The target is a bacterial 2-oxo-4-hydroxy-4-carboxy-5-ureidoimidazoline decarboxylase, an enzyme of uric acid breakdown.

Target sequence: MSRRAKAPTSTPLPLGRLNAMPAAEALEPCGGFFENSPWIVEEALKERPFESLHGFHAACMRVIHAAGVARQLELIRAHPDLVGRLAREGRLGQESTLEQAAAGLTQLTEEEIKAFETYNAAYHDRFGFPFVICARRNKKEAILAALPQRLEQTRTEEIRTALAEIGDIALLRMVDALREDT

The site is helical, spanning target residues Glu111 to Arg126 and Leu144 to Glu152. A 66-residue minibinder meets it with helices 1 and 3.

Starting binder: SEERLFQRTMTEYYAELKRAKSRRAARRVFRRYLRRYRARTKSPEKFRKFRRVARIILESRLRKLQ

Here is the predicted structure of the unmutated complex.
């Protein structure tokens, strides 16, 4: 069974059902909130019941922060190279996902493509892991501004920033897949 | 705009830096683009940022050269 980031679109799962269902069954709708890292949700579910999506999200983030740098790097490395793909797709005129379109990433100028290529290459050379940013929260201009800023960080600081972005991505996926009970 | 000037200059710098075949040539490219950006930007803050980022990129390239 795939634990990728997106399950097929369906009616959001009520949080009360998530709290009550067997943990193994909860991994199907929730195991993909973190790229190829179902262990995060699996561990966080031991803290049920959750009163809110924020509470569930916070439990997941505590699991990540407690896991140590090796597992944190594994999580970061599981993410696709979004910036490199966008630059390649922009040069080839290929269509991108709905998330990329919402961020304004389907209409890159030649200057923007060159800047993405430049910074992405420099980022990989410096850190050895993919650049992660929550595309739903950041338009192309913000992503272009963030890249040189992130390059200036130490490796430790950049890992922390990447994990925060992963948390934002997961929260948006939670909001898509779950709803709070009334 | 200052943001477009920054990105364009950095992109041109990176392209020239990739063509450098020696550590000496790479350092010459770095110094040339630092001067070029200094002459054009109206922001001392952006100049300092450009220098820091450009140095990071230079150091990465130097590790790949003899």
């Amino acid at each position: 069974m795939s634990r990728r980031a997106k399950a097929p679109t369906s009616t959001p799962l009520p949080l009360g059902r998530l709290n009550a269902m067997p943990a193994a069954e909860a991994l199907e709708p929730c195991g993909g909130f973190f790229e190829n890292s179902p262990w995060i949700v699996e561990e966080a579910l031991k803290e049920r019941p959750f009163e809110s999506l924020h509470g569930f999200h916070a439990a997941c983030m505590r699991v990540i922060h407690a896991a140590g740098v090796a597992r944190q790097l594994e999580l970061i490395r599981a993410h696709p190279d979004l910036v490199g793909r966008l630059a390649r797709e922009g040069r080839l005129g290929q269509e991108s996902t709905l998330e990329q379109a919402a961020a304004g990433l389907t209409q890159l100028t030649e200057e923007e493509i060159k800047a993405f290529e430049t910074y992405n290459a420099a980022y990989h050379d410096r850190f050895g892991f993919p650049f992660v940013i929550c595309a739903r929260r950041n338009k192309k201009e913000a992503i272009l501004a963030a890249l040189p800023q992130r390059l200036e960080q130490t490796r430790t600081e950049e890992i922390r920033t990447a994990l925060a972005e992963i948390g934002d991505i997961a929260l948006l996926r939670m909001v898509d897949a779950l709803r709070e009970d009334t | 705009s200052e943001e477009r000037l920054f990105q364009r200059t950095m992109t041109e710098y990176y392209a020239e830096l990739k063509r450098a075949k020696s550590r000496r040539a790479a350092r010459r490219v770095f110094r040339r683009y630092l001067r070029r950006y200094r002459a054009r930007t109206k922001s001392p803050e952006k100049f300092r940022k450009f220098r820091r980022v450009a140095r990071i990129i230079l150091e990465s390239r130097l590790r790949k050269l003899q």

All structures and binding effects here are model predictions, and experiments might show something different. Each design edits the baseline, the best binder so far, and is compared with it.

Problem: How does Arg52Leu, in binder helix 3, affect the ranking?

Solution: The design ranks far worse and cannot be placed reliably on the target. Arg52 lies against target Glu152 and forms a salt bridge with it, a pairing that uncharged leucine cannot supply.

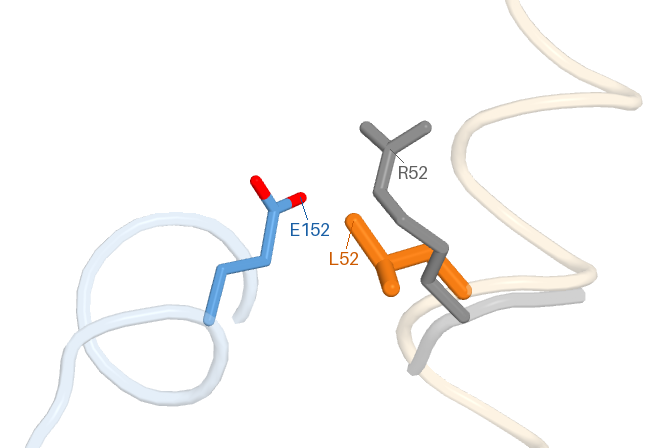
Arg52Leu beside target Glu152, with the old side chain gray, the new one orange and target residues blue. Each close-up shows one of several predicted models, with close polar atoms joined by dashes; some don't hold up in repeat predictions, and the text doesn't count them.

Problem: What follows from Met10Leu in helix 1?

Solution: The binder is predicted to bind more weakly. Leucine still touches target Tyr119, as methionine does, but binder Gln7 loses its hydrogen bond and packing with that ring. A shorter, branched side chain may seat the helix differently.

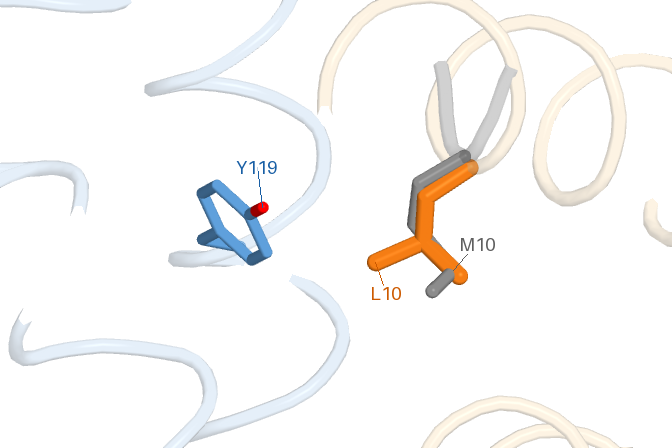
Met10Leu with target Tyr119.

Problem: How does Val53Arg in helix 3 fare?

Solution: It ranks worse. Valine rests against target Pro148 and Glu152. Arginine keeps Pro148, forms a salt bridge with Glu152 and hydrogen-bonds to target Tyr119, while binder Tyr14 gains backbone hydrogen bonds. However, binder Phe6, Arg8 and Thr11 lose their respective contacts with target Pro148, Glu111 and Lys114, suggesting that the extra bulk displaces helix 1.

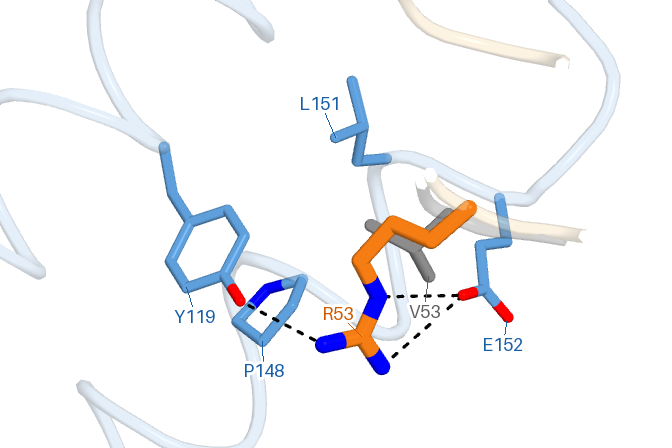
Val53Arg among target Tyr119, Pro148, Leu151 and Glu152.

Problem: What does Ile56Phe do in helix 3?

Solution: The ranking is far worse, with no dependable binding arrangement. Isoleucine nestles against target Glu152, where a rigid aromatic ring may fit poorly.

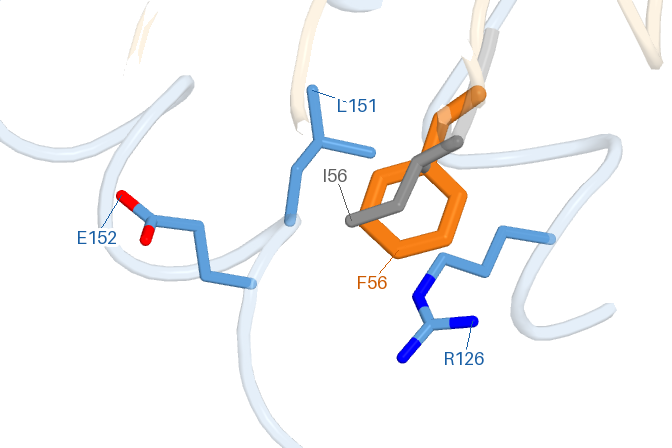
Ile56Phe near target Arg126, Leu151 and Glu152.

Problem: What is the effect of Val53Tyr?

Solution: This design ranks far worse, and its placement is uncertain. As with arginine, size is a plausible cause: the space valine occupies by target Pro148 and Glu152 seems to suit a compact residue.

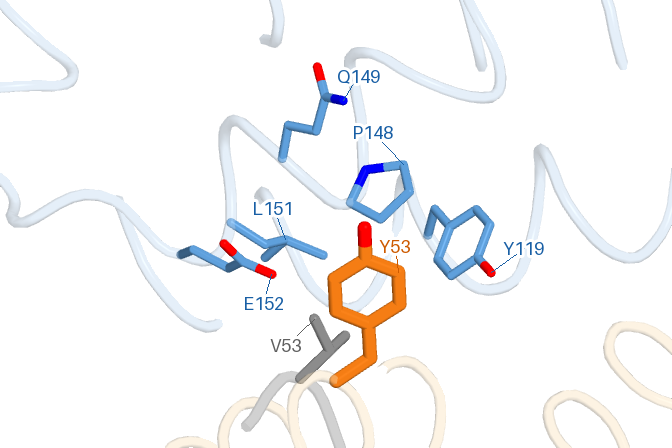
Val53Tyr with target Tyr119, Pro148, Gln149, Leu151 and Glu152.

Problem: How does Met10Trp compare with the baseline?

Solution: It is predicted to bind much more weakly. Tryptophan retains target Tyr119, reaches Leu151 and hydrogen-bonds to Thr118. Other contacts also form, but binder Ile57 parts from target Ala122. Both replacements at position 10 disturb a neighbor, so methionine's slim, flexible shape may be what fits.

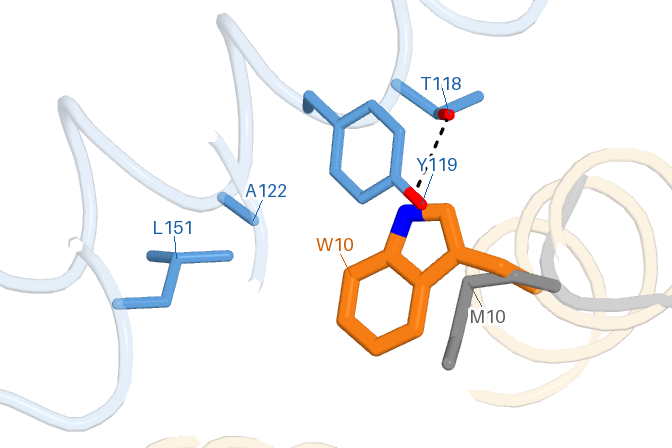
Met10Trp amid target Thr118, Tyr119, Ala122 and Leu151.

Problem: What happens with Arg4Met, early in helix 1?

Solution: The ranking is about the same, and the baseline stays. Arginine's salt bridge to target Glu111 gives way to a faint touch. Binder Arg8 also pairs with Glu111, which may make the loss tolerable.

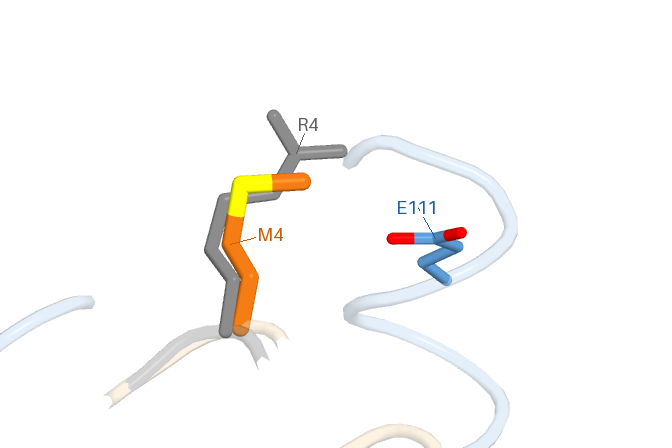
Arg4Met beside target Glu111.

Problem: Where does Tyr14Arg, in helix 1, rank?

Solution: It ranks far worse, and no trustworthy complex emerges. Tyrosine lies over target Thr118 and Ala121, small residues that probably favor a broad ring over a flexible, charged chain.

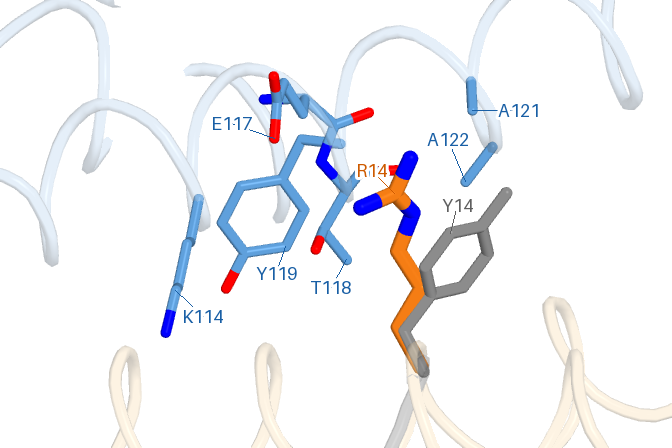
Tyr14Arg laid onto the earlier design's pose, near target Lys114, Thr118, Ala121 and Ala122.

Problem: What comes of Arg52Glu?

Solution: The result is a far worse ranking, without a reliable docking position. The edit removes the salt bridge to target Glu152 and presents a like charge instead. Together with the leucine result, this suggests that arginine's positive charge matters here.

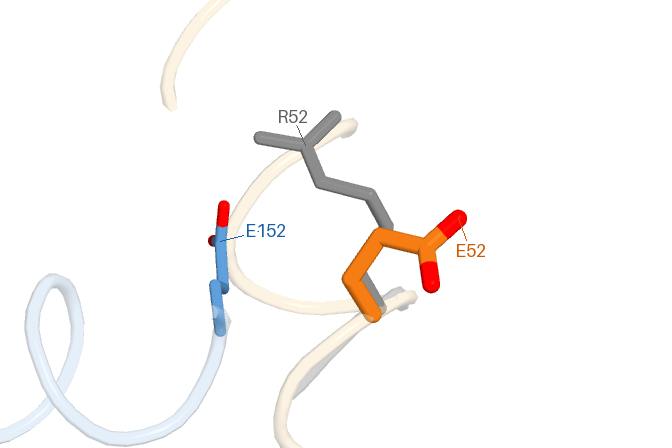
Arg52Glu with target Glu152.

Problem: How does Ile57Met in helix 3 fare?

Solution: It is predicted to bind more tightly and becomes the baseline. Isoleucine touches target Ala122, and methionine keeps that contact while also reaching Tyr119. Its longer, unbranched chain apparently extends the nonpolar packing without crowding.

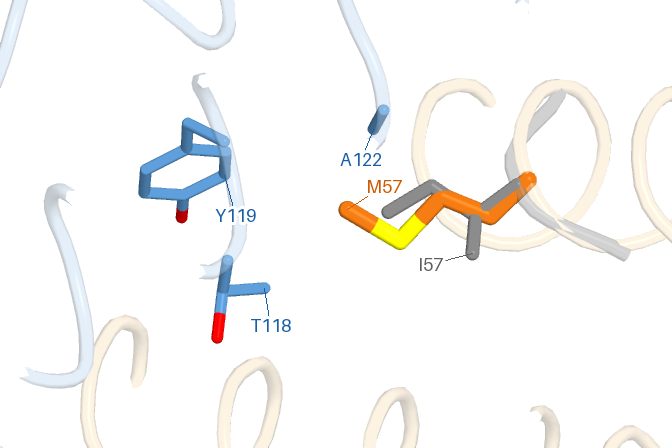
Ile57Met near target Thr118, Tyr119 and Ala122.

Problem: What does Arg63Lys do, late in helix 3?

Solution: The ranking hardly moves, so the edit is not kept. Arginine only grazes target Asp125, and lysine has no consistent partner, suggesting a peripheral position.

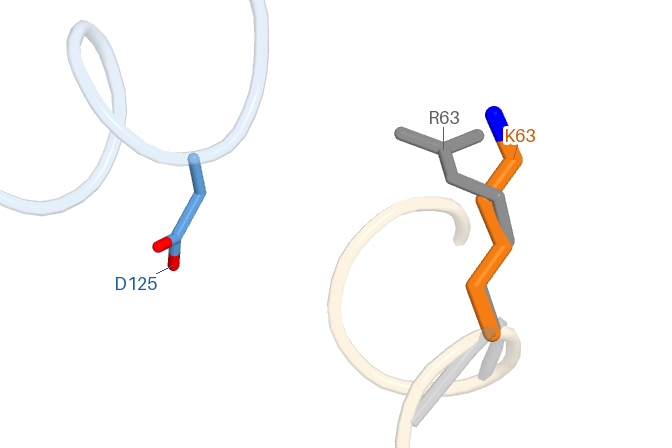
Arg63Lys and target Asp125.

Problem: What follows from Lys49Gln in helix 3?

Solution: The design ranks better and becomes the baseline, carrying Met57 with it. In the preceding baseline, lysine leans on target Pro148. Glutamine instead hydrogen-bonds to target Glu152, and binder Ile56 gains contact with target Arg126. The neutral amide may position the helix more favorably.

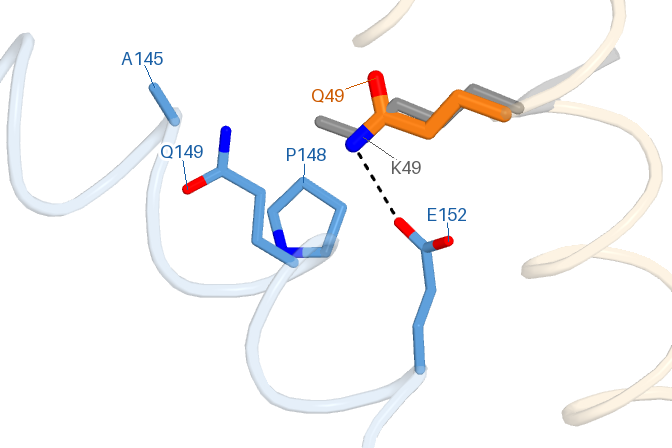
Lys49Gln among target Ala145, Pro148, Gln149 and Glu152.

Problem: How does Thr11Val in helix 1 compare?

Solution: Predicted binding is essentially unchanged, and threonine stays. Similarly shaped valine keeps the contact with target Lys114 and adds Ala115, so the threonine hydroxyl seems dispensable.

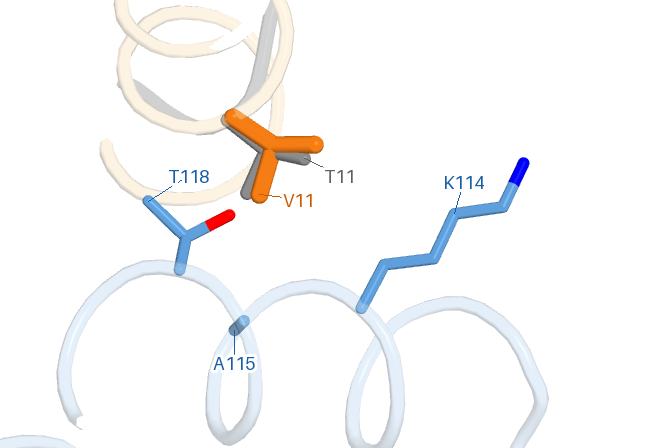
Thr11Val beside target Lys114, Ala115 and Thr118.

Problem: What is the effect of Ile56Tyr?

Solution: The binder is predicted to bind more weakly. Tyrosine touches target Arg126 and Glu152, just as isoleucine does, and binder Thr11 and Gln49 even gain packing. These contacts do not explain the decline, though it echoes phenylalanine's.

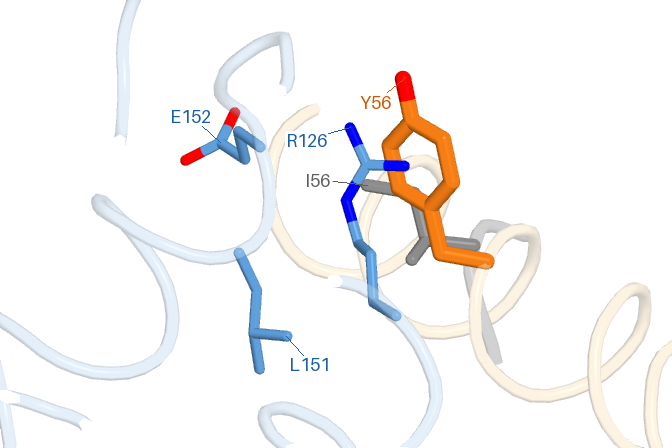
Ile56Tyr with target Arg126, Leu151 and Glu152.

Problem: Where does Tyr14Trp rank?

Solution: It ranks about level with the baseline and is not adopted. Tyrosine by now hydrogen-bonds to target Asp125 as well as covering Thr118 and Ala121. Tryptophan gives up that bond but extends the coverage to Ala122, suggesting that either aromatic surface serves.

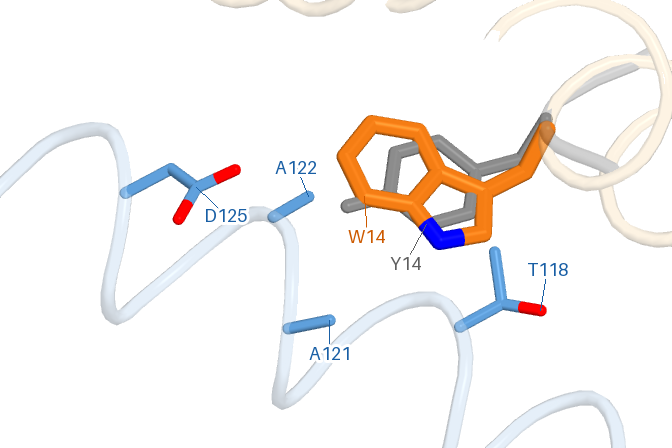
Tyr14Trp over target Thr118, Ala121, Ala122 and Asp125.

Problem: What happens with Ile56Trp?

Solution: Much weaker binding is predicted. Isoleucine spans target Arg126 and Glu152, whereas tryptophan loses Glu152 and lies against Ala122, Asp125 and Arg126. Every aromatic tried here ranks worse, pointing to a preference for a smaller aliphatic shape.

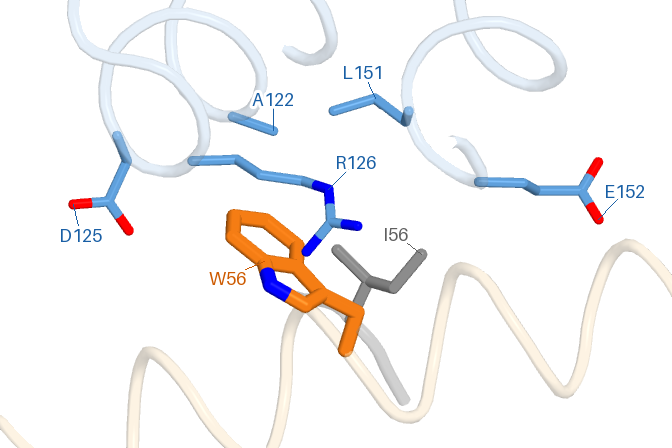
Ile56Trp amid target Ala122, Asp125, Arg126, Leu151 and Glu152.

Problem: What comes of Arg8Asn in helix 1?

Solution: The ranking is much the same, leaving the baseline in place. A hydrogen bond and packing replace the salt bridge to target Glu111, and binder Gln7 gains a hydrogen bond to the backbone of target Leu144. Neutral polar contacts appear sufficient here.

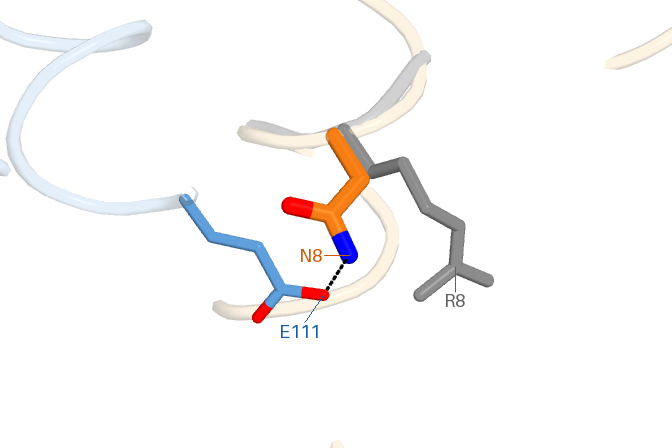
Arg8Asn beside target Glu111.

Problem: How does Glu3Arg, at the start of helix 1, fare?

Solution: Predicted binding stays about the same, and the edit is dropped. Glutamate has no stable target partner. Arginine touches target Glu141 without forming a salt bridge, which evidently adds little.

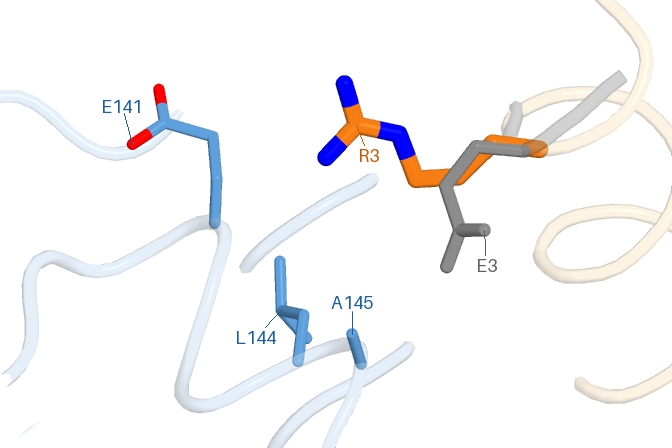
Glu3Arg near target Glu141, Leu144 and Ala145.

The best design overall carries Lys49Gln + Ile57Met. It ranks far better than the starting binder, and its interface is predicted with confidence.

Final binder: SEERLFQRTMTEYYAELKRAKSRRAARRVFRRYLRRYRARTKSPEKFRQFRRVARIMLESRLRKLQ

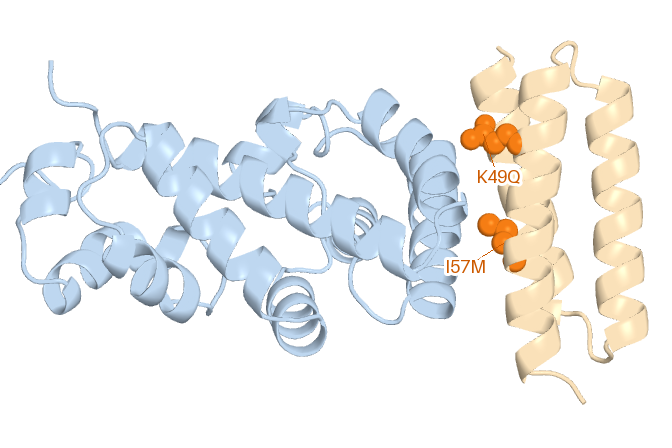
The final complex, with the target pale blue, the binder pale orange and the side chains that differ from the start as orange spheres.

Against this target, the predictions favor a close-fitting nonpolar center: flexible methionines at binder positions 10 and 57 against target Tyr119, with Met57 also meeting Ala122, and an aromatic ring at position 14 over target Thr118 and Ala121. Compact Val53 suits target Pro148 and Glu152, while Ile56 fits between target Arg126 and Glu152. That glutamate is best served by positively charged Arg52 and a hydrogen-bonding Gln49.

Binder Phe6 against target Pro148 and binder Lys64 paired with target Asp125 also line the interface, although neither is tested. Binder positions 3, 4, 8, 11 and 63 each tolerate the single edit tried. The predictions argue against neutral or acidic replacements for Arg52, bulky residues at 53, aromatics at 56, arginine at 14, and leucine or tryptophan at 10, even when an edit creates new contacts.